# Editing an antibody Fv against a CENP-V/GFA domain-containing protein

The target is a CENP-V/GFA domain-containing protein from Gammaproteobacteria: MENKTTGGCLCGQFRFETSSELIAPHFCHCGDCRKLYGAVGAGFVVLEDQTSMTGDLSIYETNGDSGNRKQHLFCGVCGTPVGERVDAYPGTLVFTPGTLDNPEAFVPEAHFWVSKKAPWTRLDDSLSQLDTQPEG

The starting Fv, numbered sequentially along each of VH and VL, is: VH: EVQLVQSGAEVKKPGASVKVSCKASGYIFISHQMHWVRQAPGQGLEWIGGIQPFFGYTFYRRKFQGRVTMTADTSTSTVYMELSSLRSEDTAVYYCARSLTHLHPALAYWGQGTLVTVSS VL: DVQVTQSPSSLSASVGDRVTITCRSSQSLLSFYGKNRLSWYLHKPGKAPQLLIYEASNRASGVPDRFSGSGSGTDFTLTISSLQPEDFATYYCQQYYYQPYTFGQGTKVEIK

Computed backbone of the complex, before any changes:
Amino acid sequence: MENKTTGGCLCGQFRFETSSELIAPHFCHCGDCRKLYGAVGAGFVVLEDQTSMTGDLSIYETNGDSGNRKQHLFCGVCGTPVGERVDAYPGTLVFTPGTLDNPEAFVPEAHFWVSKKAPWTRLDDSLSQLDTQPEG
Amino acid sequence: EVQLVQSGAEVKKPGASVKVSCKASGYIFISHQMHWVRQAPGQGLEWIGGIQPFFGYTFYRRKFQGRVTMTADTSTSTVYMELSSLRSEDTAVYYCARSLTHLHPALAYWGQGTLVTVSS
Amino acid sequence: DVQVTQSPSSLSASVGDRVTITCRSSQSLLSFYGKNRLSWYLHKPGKAPQLLIYEASNRASGVPDRFSGSGSGTDFTLTISSLQPEDFATYYCQQYYYQPYTFGQGTKVEIK
């Protein structure tokens, strides 16, 4: 059964389509995500070889504590934070749930980096809470 | 074709630990959660917990918290469940089971089961 | 924990009979998106459980259409429209909305 997930940036010049499962949907409370995404980070993983993309993304690079390069992907026209590519996880892409055409597809499973959570962010106690995340 | 193949039966004494493996094939291992369910003799099914192999985060039923550890080895597509401080009431058939999809986490695919017997 | 309670605990039936099993949840299983987080399983001794129904009413792949699920919120029903010889088994409902996920106590369907 084919089930395609679609999304893109606010202005529409970047679009994606994927037949991948939406893997490990999560929130991230680290300080970098707070700055990059304005309040709290959120993401889900897709398999790159099951995903097609059109348009262009700008990149801001960082390195995690483990030395793994992270490429933070955003639309250079409208500024939409689209996701990231992490060297530690080859063959995968991370998208933000805000890019989804159907927001119902995002069903978060965990909170990462709750040790860095801003005091004004409230958690749903029913989800798993990790003080950090694996590999950074 | 999705297949989950579990390690063989185990006989253990009270106080020991057991580690059951579940080798997955026929799908992309990191894409779905893996769960563990047991059935003690004469009892119904009991959910133990699960793991998402991509990041390795786990969620355990409270009664097993502190005694159960689930891990995933992505290089071998294998999930492990270790249960420590075994008691006679831990005698059961242990199943691994994969979720259907992220949106429908019902347990669609099951391993053949592993009998763990705890006796003195 | 959210409890799910099945009724009856056992029943005797003949091939061709219509069988109805109910499952009642202590909390509503209707999600934010309007999905009922309830599944039904068939389990025979010496075999792995088999998923029959997910989301209260969706048949899993390869499950015969004599199996149907219905209900919403707290009350759910599995119906077998015409019992076949291979259907004599124990049936479980499971809620997967609140952790810990919990199974009903089971309903054993026996040959009369």

All structures here are computed models, and the binding outcomes drawn from them are predictions rather than measurements.

## 1. VH H102→Y

VH H102→Y, in CDR-H3, is predicted to render the binder less potent at binding the target than the starting design, which remains the template. VH H102 lies against target L22 and hydrogen bonds through its backbone to target E21. Tyrosine keeps the first contact but trades the second for a bond to the backbone of target A105. VH L103 also gains contact with target V107, and VL Y33 bonds to the backbone of target F106. These additions apparently fail to repay the lost anchor at target E21.

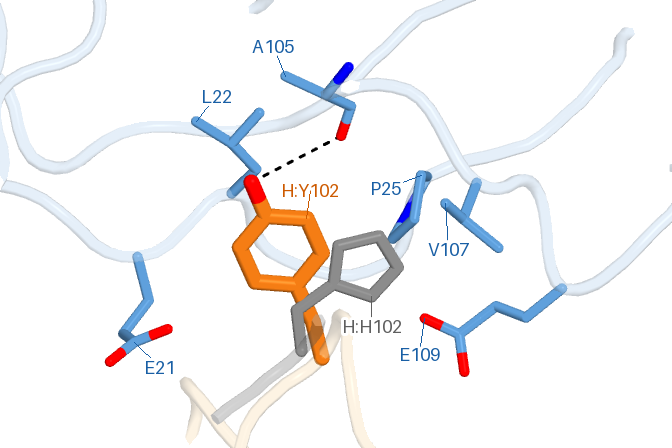
VH H102→Y is shown near target E21, L22 and A105, with the old side chain in gray, the new one in orange and target residues in blue. Each close-up shows one of several predicted models, with close polar atoms joined by dashes; a bond that most other predictions lack is treated as absent in the text.

## 2. VH H102→Y/L103→R

Introduced into CDR-H3, VH H102→Y/L103→R gives a lower predicted affinity, and neither edit is kept. The tyrosine touches target L22 and P25, again bonding to the backbone of target A105 while the link to E21 disappears. Arginine rests on target A105 as leucine did and finds no salt bridge, so its charge seems to offer little compensation.

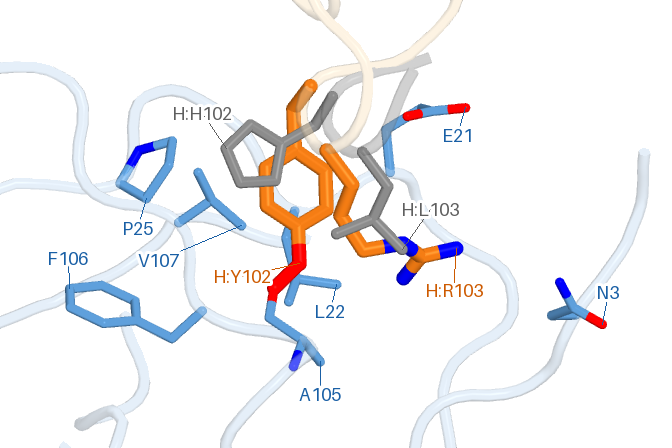
VH H102→Y/L103→R is shown with target E21, L22, P25 and A105.

## 3. VL Y33→D

For VL Y33→D, in CDR-L1, the computed verdict is strongly destabilizing for binding, and the template stands. The tyrosine lies against target E104, whereas the aspartate variant cannot be placed reliably on the target. A plausible reason is that the edit removes a broad packing surface and brings a negative charge close to a glutamate.

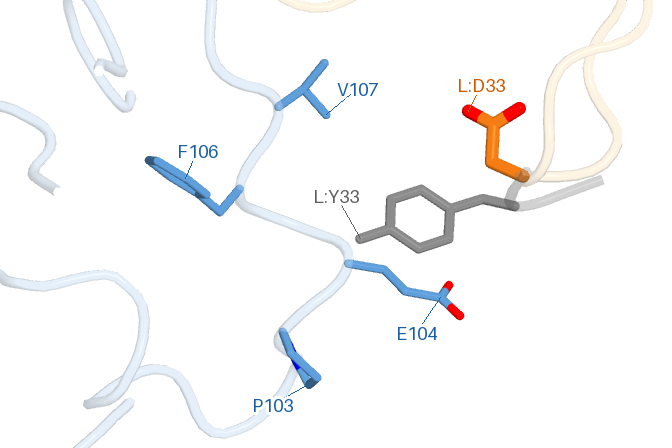
VL Y33→D is shown with target P103, E104, F106 and V107.

## 4. VH T58→L

VH T58→L, in CDR-H2, leaves the binder neither more nor less potent in the prediction and is not adopted. Both residues hydrogen bond to target S128 through their backbone. Such a bond does not need the threonine hydroxyl, which probably explains the tolerance.

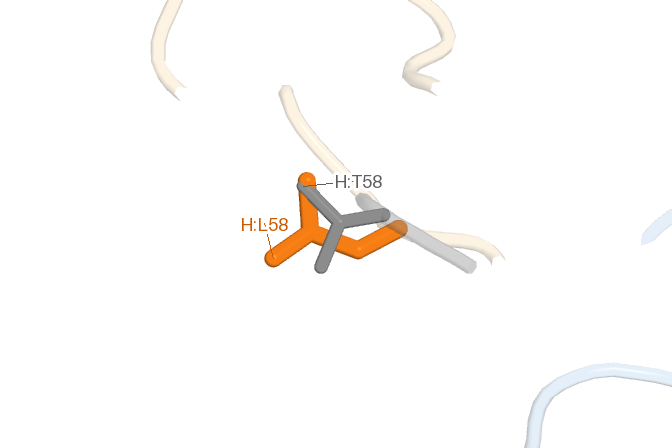
VH T58→L is shown with no target residue close enough to be drawn.

## 5. VH S31→N/Y57→R

With VH S31→N/Y57→R, the modelled affinity is severely compromised, and the pair is discarded. In the template, VH S31 of CDR-H1 touches target E21 and I23. VH Y57 of CDR-H2 sits among target A24, E109, A110, F112 and L130 and hydrogen bonds to E109.

The variant yields no dependable binding geometry. Arginine could in principle pair with a glutamate, but it is probably a poor substitute for an aromatic ring among mostly nonpolar neighbours. Because the edits arrive together, the loss cannot be assigned to either.

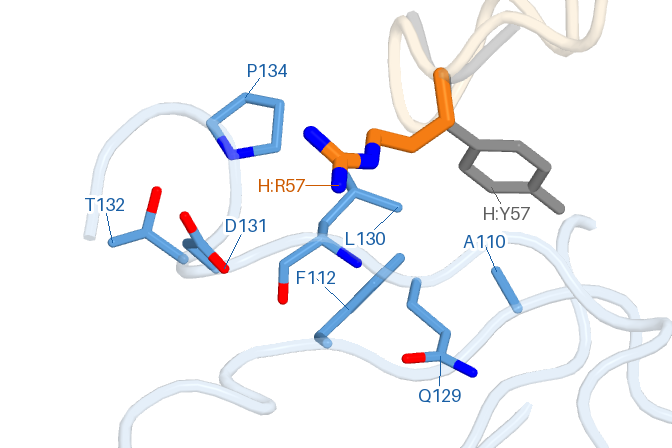
VH Y57→R, with the variant laid onto the template's pose, is shown near target A110, F112, L130 and P134.

## 6. VH F54→G

The prediction classes VH F54→G, in CDR-H2, as highly destabilizing for binding, so phenylalanine stays. Its ring covers a largely hydrophobic patch formed by target I23, V45, Y89 and T92. With glycine, the binder's position becomes uncertain. Removing the side chain would uncover this patch and may also loosen the loop.

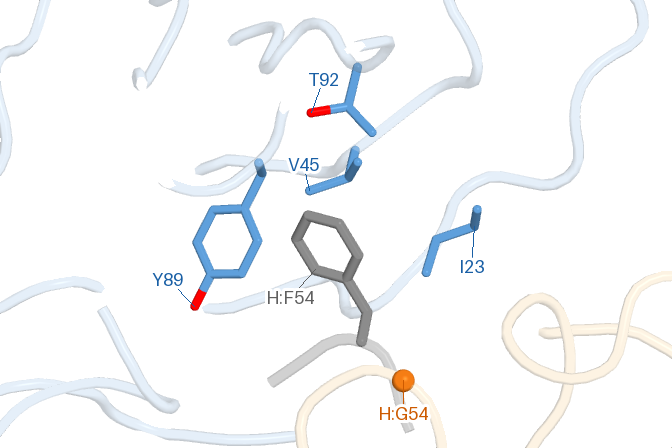
VH F54→G is shown with target I23, V45, Y89 and T92.

## 7. VH Q52→Y/H102→Y

VH Q52→Y/H102→Y is expected to make the binder far less potent and is not carried forward. In the template, VH Q52 of CDR-H2 meets target A24, and VH H102 engages target E21 and L22. The variant's model is too uncertain to supply new contacts. The penalty exceeds that of VH H102→Y alone, suggesting that a ring at VH position 52 adds a cost, perhaps through crowding near target A24.

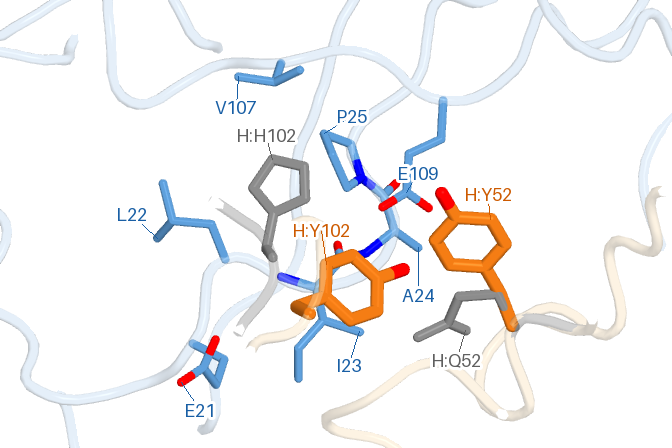
VH Q52→Y/H102→Y, superimposed on the template's pose, is shown with target E21, L22, A24 and E109.

## 8. VH Q52→N

Introducing VH Q52→N compromises the predicted affinity, and the template keeps glutamine. The shorter amide still touches target A24 and adds a hydrogen bond to target E109, against which VH Q33 now also packs. These apparent gains do not explain the decline.

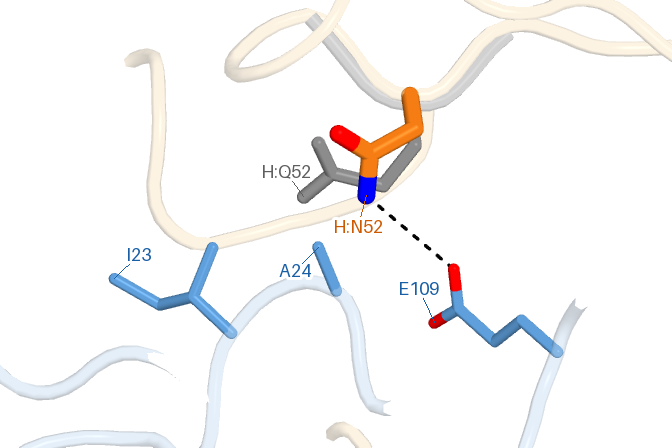
VH Q52→N is shown with target I23, A24 and E109.

## 9. VH H102→N

The computed verdict on VH H102→N is neutral for binding, and histidine is retained. Asparagine preserves the backbone bond to target E21 and replaces packing against target L22 with a bond to its backbone. Elsewhere, VH H32 bonds to target E21, VH Q33 packs against target E109, and VH Y57 reaches target P134. The links from VH T58 to target S128 and from VH L103 to target A105 are lost. The contrast with tyrosine suggests that this position suits a compact polar residue that keeps the loop anchored to target E21.

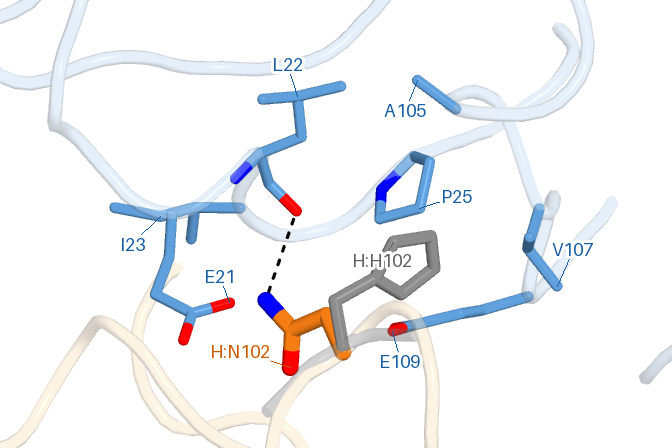
VH H102→N is shown with target E21, L22, I23 and A105.

## 10. VH F54→S

VH F54→S renders the binder much less potent in the prediction and is rejected. No trustworthy model of the complex emerges once the ring is taken from target I23, V45, Y89 and T92. Serine lacks the unusual flexibility of glycine yet also fares very poorly, making lost hydrophobic packing the likelier common cause.

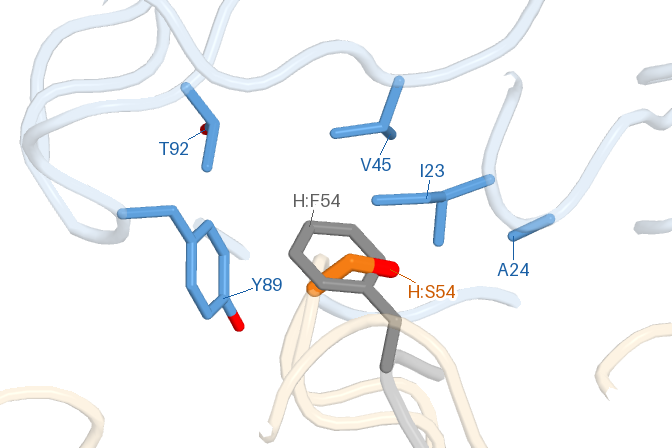
VH F54→S is shown with target I23, A24, V45, Y89 and T92.

## 11. VH T101→N/VL F32→Y

Introduced together, VH T101→N/VL F32→Y give an improved predicted affinity, and this variant becomes the template. VH position 101, in CDR-H3, only grazes target E21 as either threonine or asparagine. VL position 32, in CDR-L1, has no persistent contact with the target before or after.

Direct contacts therefore do not account for the gain, and neither edit can be credited alone. Each adjoins a contacting residue, VH H102 or VL Y33, so an indirect effect on loop conformation is possible.

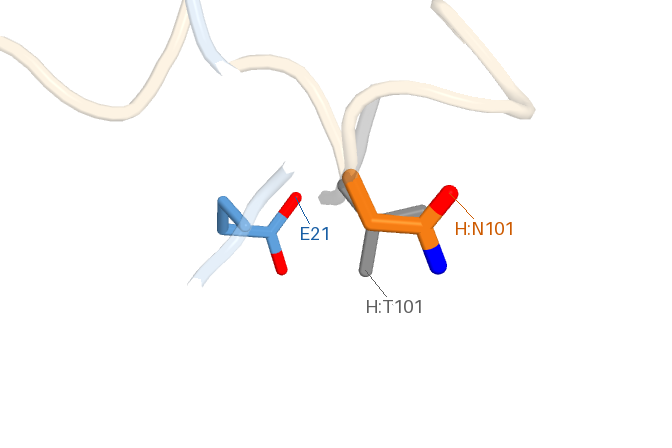
VH T101→N is shown beside target E21.

## 12. VH F55→T/H102→Y

VH F55→T/H102→Y is computed to be strongly destabilizing for binding relative to the new template and is set aside. In that template, VH F55 of CDR-H2 lies against target A24, V45, Y89, F112 and P134. VH H102 bonds to target E21 through both backbone and side chain, and it packs against target L22 while bonding to that residue's backbone.

The variant has no well-defined placement on the target. Threonine is probably too small to cover the surface beneath the phenylalanine, but its share of the loss is uncertain because VH H102→Y is already unfavorable in the starting design.

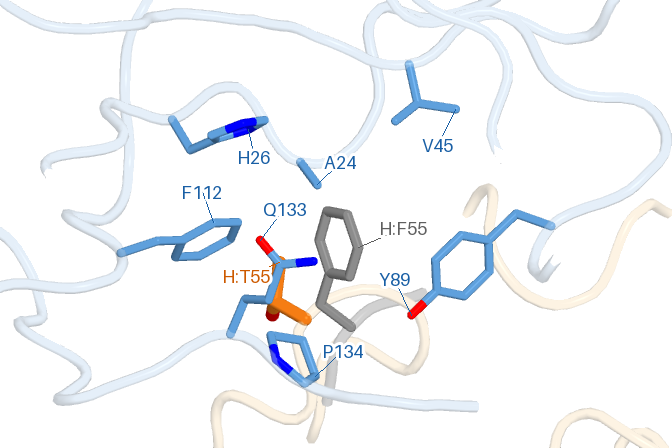
VH F55→T is shown with target A24, H26, V45, Y89, F112 and P134.

## 13. VH F59→L

VH F59→L, in CDR-H2, makes no appreciable difference to predicted binding potency, and the template is unchanged. Either side chain merely brushes target S128. Unlike the ring of VH F54, this one appears too peripheral to contribute much.

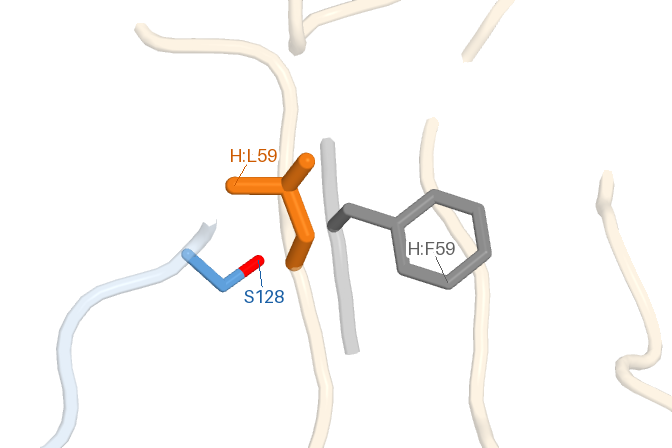
VH F59→L is shown beside target S128.

## 14. VH Q52→N

Introduced into the current template, VH Q52→N gives a modelled affinity that is roughly conserved, and it is not adopted. Asparagine again keeps the contact with target A24 and adds a bond to target E109. VL Q99 now meets target S126, while VH S31 loses target I23. The same edit is unfavorable in variant 8, so its effect may depend on the surrounding sequence, but in neither setting does the extra hydrogen bond bring a net benefit.

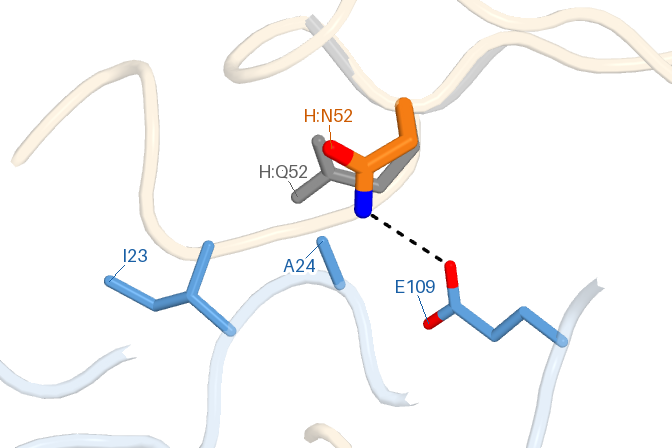
VH Q52→N is again shown with target I23, A24 and E109.

## 15. VH S99→R

For VH S99→R, in CDR-H3, the predicted verdict is stabilizing for binding, and the edit joins the template. Serine makes no lasting contact with the target, whereas arginine forms a salt bridge with target E109. Its length and positive charge suit a carboxylate that already accepts hydrogen bonds from VH Q33 and Y57. The new pairing probably accounts for the gain, which comes despite VH F55 losing contact with target P134.

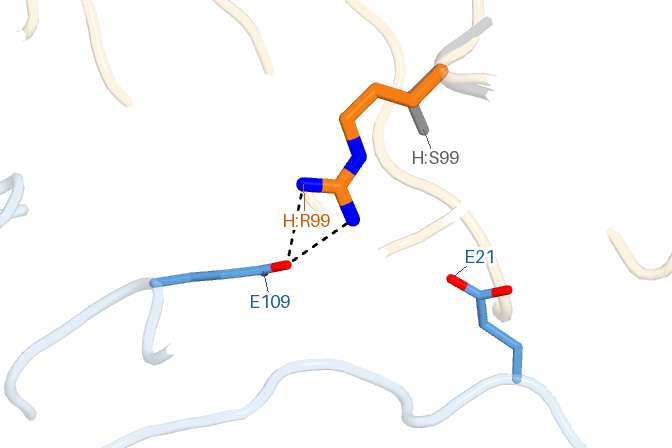
VH S99→R is shown with target E21 and E109.

## 16. VH Q33→H/Q52→W

VH Q33→H/Q52→W is predicted to render the binder far less potent, and both glutamines stay. Histidine, in CDR-H1, keeps the hydrogen bond to target E109 and adds packing against it. Tryptophan extends the contacts of VH position 52 beyond target A24 to E109, A110 and F112.

Meanwhile, VH Y57 loses its packing against target A24 and E109, along with its bond to E109. It gains target P134, and VL Y98 reaches target S126, but these seem poor compensation. The bulky indole may displace VH Y57 from part of its site, although the two edits are not tested separately.

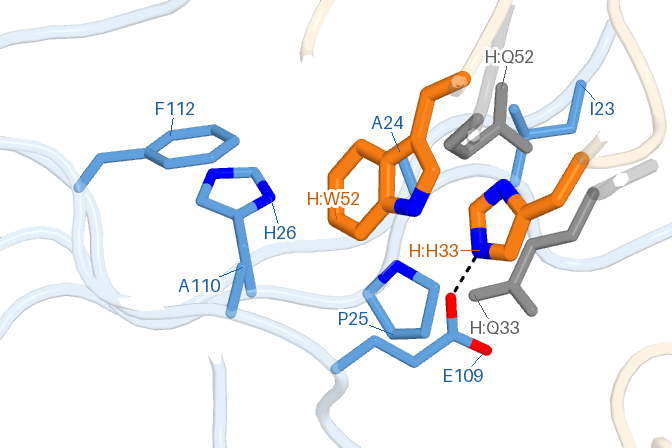
VH Q33→H/Q52→W is shown with target A24, E109, A110 and F112.

## 17. VL Y97→F

With VL Y97→F, in CDR-L3, the computed affinity is essentially conserved, and tyrosine is kept. Neither residue engages the target consistently, so removing the hydroxyl presumably costs the interface little.

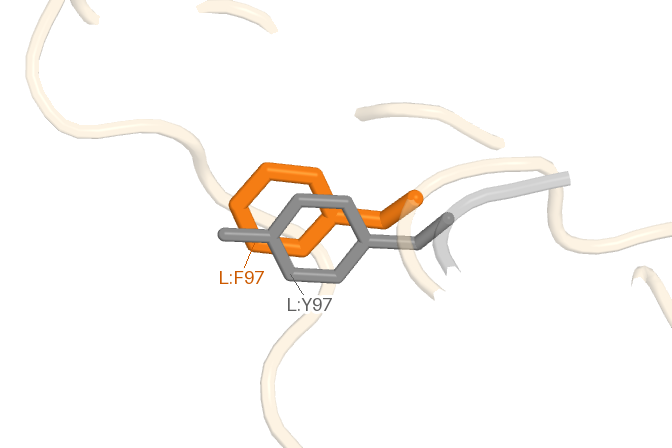
VL Y97→F is shown without target residues, none being near enough to draw.

## The final design and what the target favors

The best design is variant 15, which carries VH S99→R/VH T101→N/VL F32→Y: VH: EVQLVQSGAEVKKPGASVKVSCKASGYIFISHQMHWVRQAPGQGLEWIGGIQPFFGYTFYRRKFQGRVTMTADTSTSTVYMELSSLRSEDTAVYYCARRLNHLHPALAYWGQGTLVTVSS VL: DVQVTQSPSSLSASVGDRVTITCRSSQSLLSYYGKNRLSWYLHKPGKAPQLLIYEASNRASGVPDRFSGSGSGTDFTLTISSLQPEDFATYYCQQYYYQPYTFGQGTKVEIK

It is predicted to bind far better than the starting Fv, although its interface is modelled with only moderate confidence.

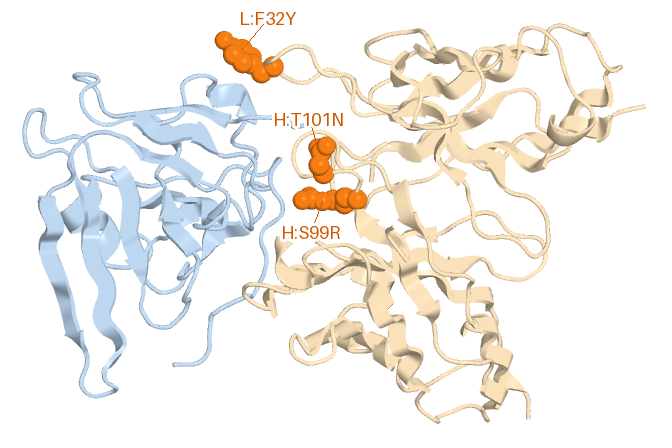
The whole final complex is shown with the target in pale blue, the binder in pale orange and the side chains that differ from the start as orange spheres.

The predictions favor an aromatic CDR-H2, with VH F54, F55 and Y57 covering the largely nonpolar surface around target I23, A24, V45, Y89 and F112. The evidence is direct for VH F54, while that for the other two rests on contacts and paired edits. Beside this surface, target E109 is best served by hydrogen bonds from VH Q33 and Y57 and by a long, positive side chain at VH position 99.

VH position 102 suits histidine or asparagine, both of which preserve the backbone bond to target E21. VH position 52 suits a modest side chain, with glutamine the safest of those tried, and VL position 33 favors tyrosine against target E104. VH N101 and VL Y32 are favored as a pair for reasons that remain unclear, while VH positions 58 and 59 and VL position 97 tolerate the edits tested.

The predictions argue against small residues in place of the central CDR-H2 rings, an acidic residue facing target E104, tyrosine at VH position 102 and, probably, large aromatics at VH position 52. They also disfavor gaining new contacts at the expense of the existing hydrogen bonds to target E21 and E109.